# Designing a minibinder for enterobactin synthase component D

How can a small protein cover a spread-out surface of mixed chemistry? This site on enterobactin synthase component D from Cellvibrio combines strands, helices and loops, with nonpolar side chains lying among charged groups and exposed backbone. A partner has to bury the oily parts while replacing the hydrogen bonds that the polar parts make with water.

Target sequence: MSLCYCRFSVAAYADDLFQRHGIYCPPAIQASVEKRRAEFFAGRYCAKKSLRLLNNSVADVHIGKHRNPLWPAHIIGSISHSSRYAVAITALQSNIRGIGIDIQDEIDSDCYAKINRHTLFDREYDVIFKHSHALPVNQLFTLAFSVKESFFKAAFTEVGRYFDFSSIAITHINPQKKLISMRVNETLSERLTIGCELRAAYQILPDKQFMTLVILE

Starting binder, 63 residues: MFMDTKSTLKEESDDGRTQVYTQELETLDDDGEDIEVRLTITLVKSSSGSGSYQVILDLERIR

Structure prediction before any mutation:
Amino acid sequence: MSLCYCRFSVAAYADDLFQRHGIYCPPAIQASVEKRRAEFFAGRYCAKKSLRLLNNSVADVHIGKHRNPLWPAHIIGSISHSSRYAVAITALQSNIRGIGIDIQDEIDSDCYAKINRHTLFDREYDVIFKHSHALPVNQLFTLAFSVKESFFKAAFTEVGRYFDFSSIAITHINPQKKLISMRVNETLSERLTIGCELRAAYQILPDKQFMTLVILE
Amino acid sequence: MFMDTKSTLKEESDDGRTQVYTQELETLDDDGEDIEVRLTITLVKSSSGSGSYQVILDLERIR
């Protein structure tokens, strides 16, 4: 398993970075705005570095039909970015069915108001926000959002279809151990059945970055 | 673009149930100063085939 974590700046981005670093830029990304090109470059830069640490320095990571990264044979991985950071994690697929990583800037109150009802069930509000004495409310929500993103990424290949945040429920947060417990709310696959329990790890990184990781055995 | 990843080291317990991956990263602290951190990922194998790994993320400032 290998993780790469890099800082990037859209203001310092230049399109020649793709060629300089030998990173493929697909036509859909070439046609996108500069911010999207910078984010894609940063994510693929981290992915290339992560693959190199697994002794796979030759493969490009293309875009799949669901905008998912397409990993080399026998490799599983996940890519994420915030406004200033990118992360990629890769592993040999032999004993890992799914891996999902997510990195987030802190979600502000304005963004919270727009997305909280799409992210959380009614019963999850108490489970999550009872920890407001340990972490600010916006940080607790950021972790909850991030862990559901990580679950989606980890499960996507096995499930083979879109599913939303209602498919997984947060059941417990342990701020001391930095663990989030979840339960599957609908049968998604033969191995991800309703009532199946999962655990994710989180970290609060420097520069107010929030990272979550889900690994399916 | 800055490159913050230096290396990844893998260790495994004698029974193969615990795997530890350690990585040194360059980042900024809350005051905007350049720092180096050690990120450790610990995986503990679940006895359930449909479960997840128990994952632990540890962060330590080293510079």

Every structure here is predicted, and every binding outcome is computed from those structures rather than measured. Each variant mutates the binder and is compared with the running best, which at first is the starting design.

## L57H

Q: Binder L57, on strand 4, rests against target A201, Y202, Q203 and L213, and its backbone hydrogen-bonds to Q203. What happens with histidine here?

A: Predicted affinity is lower, and the mutation is dropped. The model cannot place the variant reliably. A flat, polar ring is probably a poor substitute for leucine's shape and nonpolar surface in this spot.

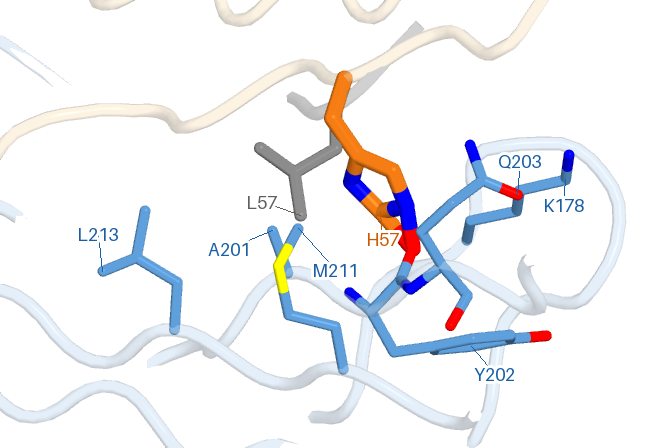
L57H near target A201, Y202, Q203 and L213, with the old side chain in gray, the new one in orange and target residues in blue. These views use one predicted model apiece and draw its polar contacts as dashes; the discussion ignores those that don't recur across predictions.

## T5I + Y53H

Q: Binder T5, on strand 1, touches target C4 and hydrogen-bonds to the backbone of Y5. Binder Y53, in a loop, lies against target I215 and E217 and hydrogen-bonds to N95 and the I215 backbone. How do isoleucine and histidine compare?

A: Predicted affinity is about the same, so neither is kept. Binder I5 gives up its hydrogen bond but reaches target L53 as well as C4. Binder H53 retains only target E217, now with a hydrogen bond. Gains and losses may cancel, though the pair hides each mutation's own effect.

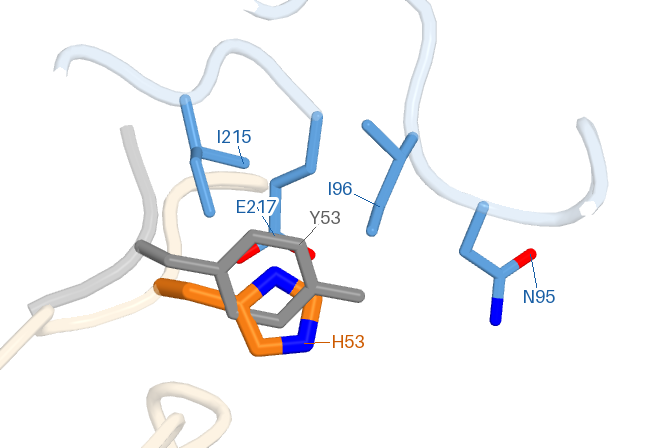
Y53H with target N95, I96, I215 and E217.

## I41L

Q: On strand 3, binder I41 sits against target M1 and L3. What does its isomer leucine do?

A: Predicted affinity hardly moves, and I41 stays. The modelled arrangement is uncertain, so this is only weak evidence that the two nonpolar shapes are interchangeable.

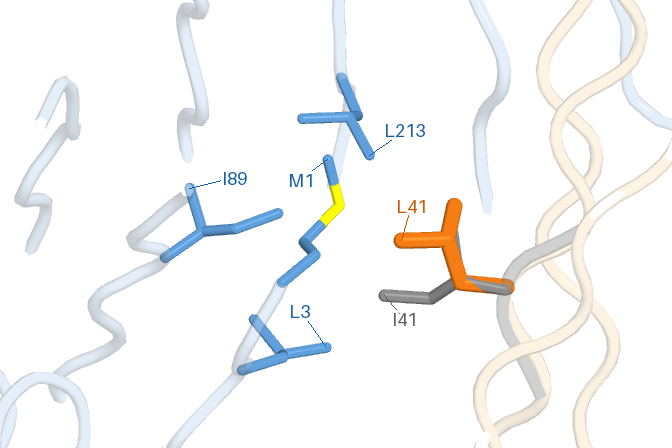
I41L with target M1, L3, I89 and L213.

## L57E

Q: How does glutamate fare in place of binder L57, which contacts target A201, Y202, Q203 and L213?

A: The variant has lower predicted affinity and no dependable docking geometry, so it is set aside. Burying a carboxylate beside target A201 and L213 would strip away its water without offering a countercharge, a likely cost on top of losing leucine's fit.

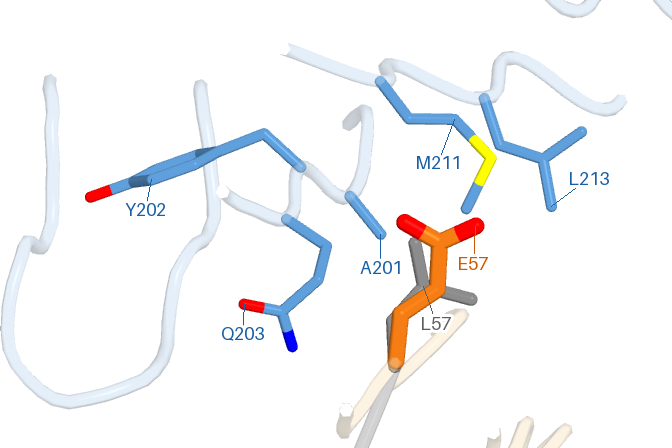
L57E with target A201, Y202, Q203, M211 and L213.

## D4S

Q: Binder D4, on strand 1, only grazes target Y5 and C6. What follows when it becomes serine?

A: Predicted affinity is much higher, and D4S enters the running best. Binder S4 just brushes target Y5, while distant binder S52 gains contact with target L198. These contacts do not account for so large a change. Possibly a small neutral residue lets the strand settle against the target more easily than a charged one.

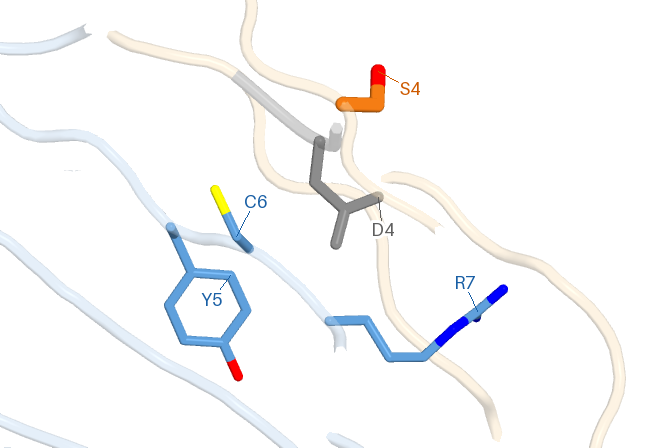
D4S with target Y5, C6 and R7.

## K6Q

Q: Binder K6, also on strand 1, has no consistent contact with the target. What is the effect of glutamine?

A: Predicted affinity is far lower, and K6 is retained. No trustworthy complex emerges, and the contacts offer no explanation. The lysine may support the binder's own fold or its charge balance.

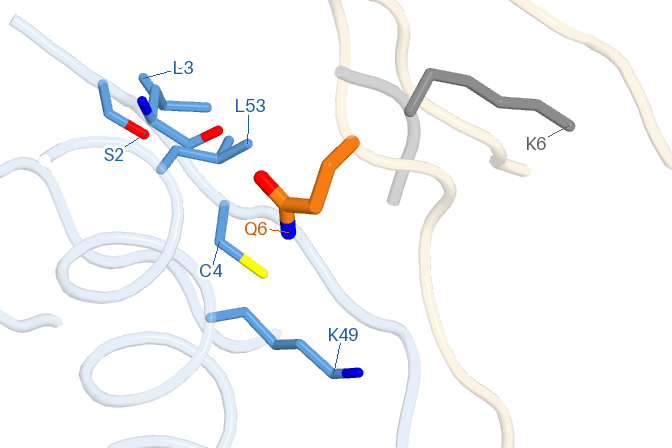
K6Q with target S2, L3, C4, K49 and L53.

## L28F + V55L

Q: Binder L28, on strand 2, touches target R7 and D207 and shares a backbone hydrogen bond with D207. Binder V55, on strand 4, meets target A201, L213 and I215. What if both grow, to phenylalanine and leucine?

A: The pair gives much lower predicted affinity and is discarded. The binder's placement becomes uncertain. Either larger side chain could crowd its neighbours, but this variant cannot tell which matters.

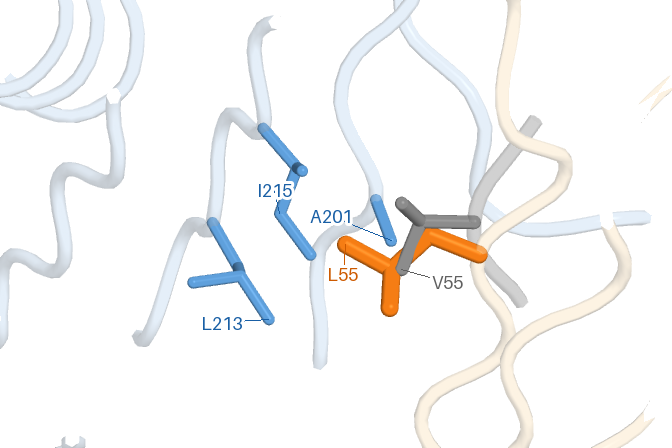
V55L with target A201, L213 and I215.

## Y21K

Q: The ring of binder Y21, on strand 2, lies against target M1. How does lysine compare?

A: Predicted affinity is sharply lower, so tyrosine stays. Binder K21 still touches target M1, and binder M3 and T5 pick up contacts. However, binder S46 loses its hydrogen bond to target E217, and binder S52 lets go of target L198 and R199. A broad ring probably covers the methionine and steadies the nearby sheet better than a flexible, charged chain.

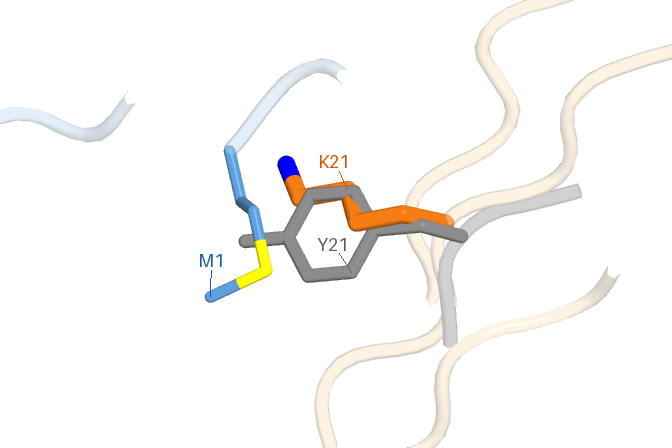
Y21K with target M1.

## T5S

Q: In the running best, binder T5 touches target C4. Serine keeps the hydroxyl and removes a methyl group; what is the result?

A: There is no appreciable change in predicted affinity, and the running best keeps T5. Binder S5 trades the contact with target C4 for a backbone hydrogen bond with Y5. The methyl group seems to contribute little overall.

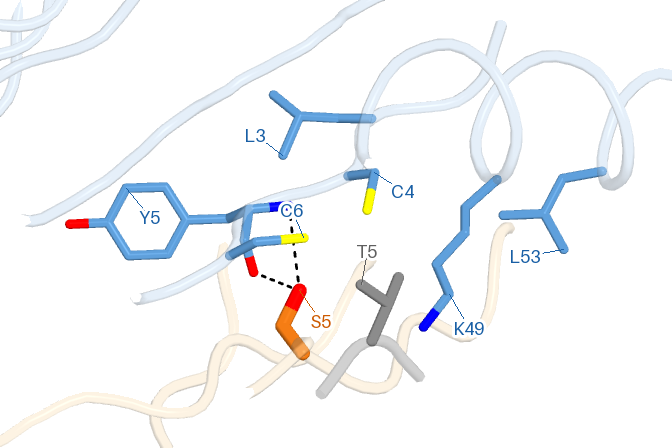
T5S with nearby target residues including C4, Y5 and C6.

## L39I

Q: Binder L39, on strand 3, contacts target M211. What happens when isoleucine moves the branch closer to the backbone?

A: Lower predicted affinity leaves L39 in place. Binder I39 leans on target L3 and Y5 instead. Binder Y53 gains a hydrogen bond to target N95, but binder T27 loses target Y85 and P206, and binder T5 loses target C4. Departing from leucine's shape appears to disturb how the neighbouring strands sit.

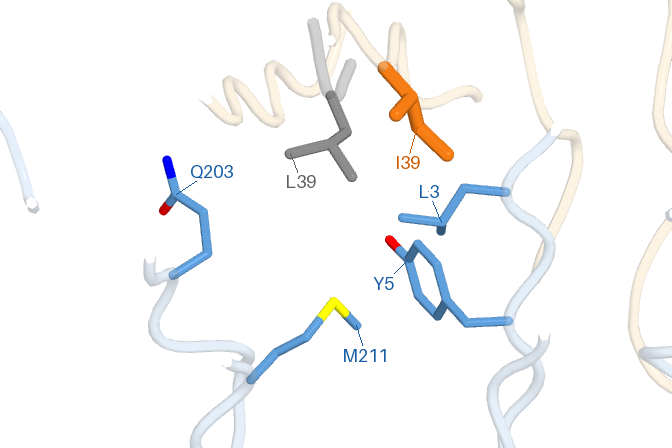
L39I with target L3, Y5, Q203 and M211.

## E26L + L43Q

Q: Binder E26, on strand 2, makes only glancing contact with target Y5, while binder L43, on strand 3, rests on target M1 and I215. How do leucine at 26 and glutamine at 43 fare together?

A: Predicted affinity is far lower, and both are rejected. The prediction finds no convincing arrangement. Glutamine may bring an amide into a nonpolar patch, and leucine may expose an oily group to water, but the effects cannot be separated.

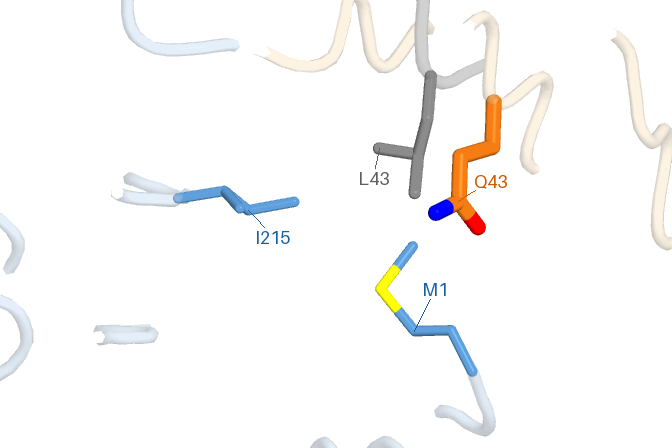
L43Q with target M1 and I215.

## L28F

Q: Binder L28 contacts target R7 and D207, including the backbone bond to D207. What does phenylalanine do on its own?

A: Predicted affinity is lower, so L28 remains. Binder F28 still touches target R7 but loses D207, and binder M1 slips off target F8 and F41. The ring may be too bulky to let the backbones meet. The drop is smaller than with L28F + V55L, suggesting that V55L adds a cost in that pair.

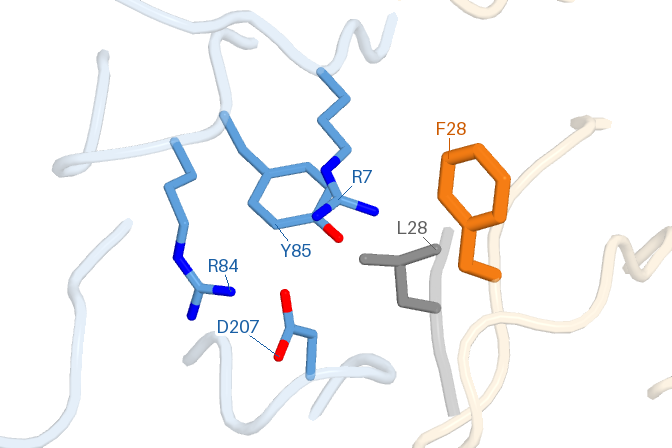
L28F with target R7, R84, Y85 and D207.

## L57V

Q: Can valine, nonpolar but shorter, stand in for binder L57 against target A201, Y202, Q203 and L213?

A: Predicted affinity is much lower, and leucine stays. The complex cannot be modelled with confidence. Taken with histidine and glutamate, this suggests that the spot needs leucine's reach and shape as well as its nonpolar character.

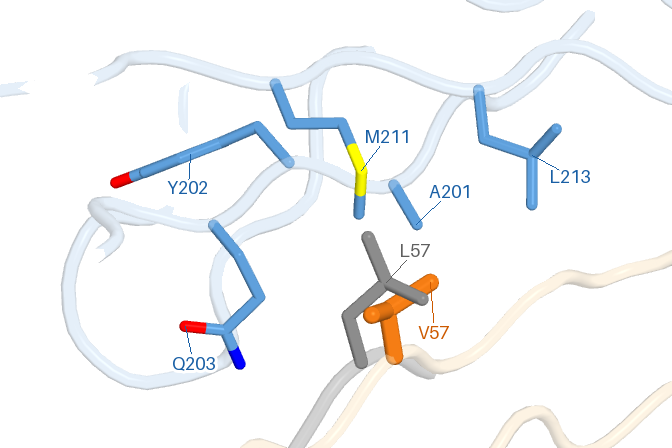
L57V with target A201, Y202, Q203, M211 and L213.

## D34E

Q: Binder D34, on strand 3, makes no lasting contact with the target. What comes of lengthening it to glutamate?

A: This variant has higher predicted affinity and becomes the running best. Binder E34 just reaches target R7, so the extra methylene may bring opposite charges closer. The binder's N-terminal segment also rearranges: its F2 replaces its M1 against target F8, its M3 bonds to the backbone of target R7, and its S4 hydrogen-bonds to target K49. Those changes could contribute too.

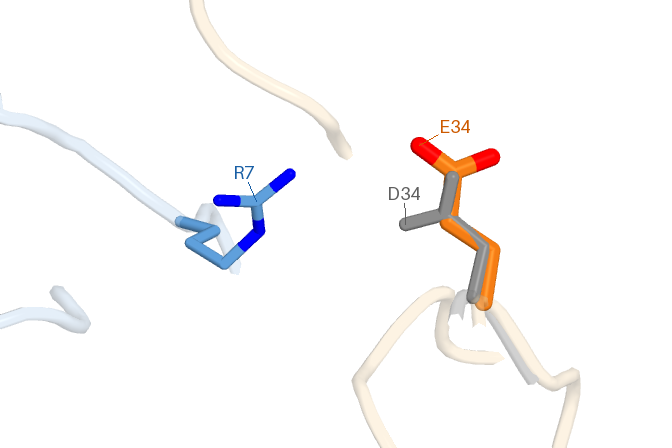
D34E with target R7.

## T5S + Q23Y

Q: Binder T5 now touches target C4 and hydrogen-bonds to the Y5 backbone, while binder Q23, on strand 2, meets target L3. What do serine and tyrosine do together?

A: Predicted affinity is higher, and both are carried forward. Binder S5 has no stable contact, but binder Y23 covers target S2 and L3 and hydrogen-bonds to the M1 backbone. Binder F2 gains target S9 and A12, while binder M3 and S4 lose their recent hydrogen bonds. Since T5S alone changed little in an earlier background, tyrosine is the likelier contributor, though it is never tested alone.

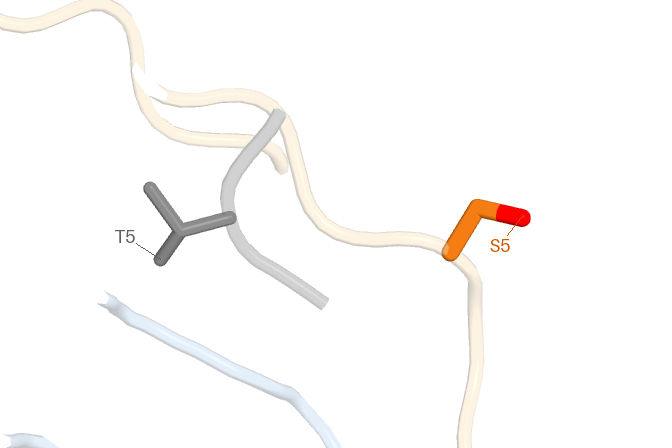
T5S, with the old binder overlaid on the new pose and no target residue near enough to draw.

## L39E

Q: Binder L39 now only skims target L3 and M211. What does glutamate do here?

A: With far lower predicted affinity, the variant is dropped. Binder E39 touches and hydrogen-bonds to target Y5, and the binder shifts position. Binder K45 gains a salt bridge to target E217, but binder E34 loses one to target R7, and binder Y23 and L28 lose their bonds to target M1 and D207. A charge among these nonpolar neighbours probably forces the shift.

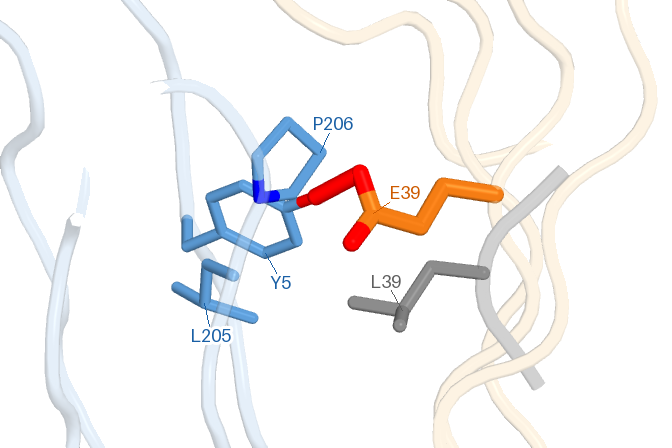
L39E with target Y5, L205 and P206, the old binder overlaid on the new pose.

## G51P

Q: Binder G51, in a loop, shares a backbone hydrogen bond with target E217. What happens with proline?

A: Predicted affinity is higher, and G51P joins the running best. Binder P51 keeps that bond and nestles against target R191, L192, C196 and L198, although binder S46 loses its bond to target E217. The ring likely fills space that glycine leaves empty, and may also stiffen the loop.

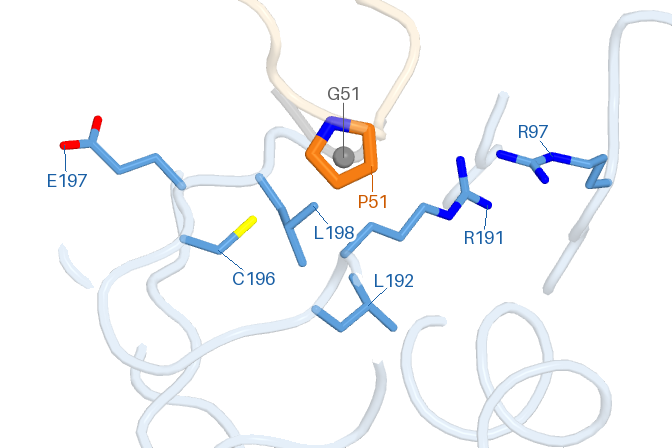
G51P with target R191, L192, C196 and L198.

## What the target wants

The best design overall carries D4S + T5S + Q23Y + D34E + G51P. Its predicted affinity is far higher than the starting design's, and its interface is modelled with confidence.

Final binder: MFMSSKSTLKEESDDGRTQVYTYELETLDDDGEEIEVRLTITLVKSSSGSPSYQVILDLERIR

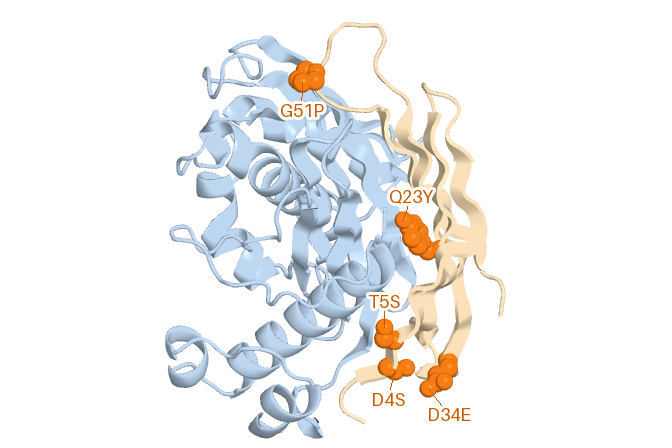
The final complex, with the target pale blue, the binder pale orange and side chains that differ from the start as orange spheres.

The predictions favor closely fitted nonpolar side chains along the binder's strands: leucine at 57 and probably valine at 55 over target A201 and L213, leucine at 28 beside target D207, and leucine at 39. Target M1, S2 and L3 appear to suit tyrosines at binder 21 and 23. Binder F2 and M3 cover target F41 and A42, though neither position is varied.

Around the edges, the predictions favor proline at binder 51 against target L192 and L198, glutamate at 34 within reach of target R7, serine over aspartate at 4, and lysine over glutamine at 6. Backbone hydrogen bonds to target R7, S9, Q203, D207, I215 and E217 tie the modelled interface together. They argue against charges at binder 21, 39 or 57, extra bulk at 28, and assuming that one nonpolar shape can replace another.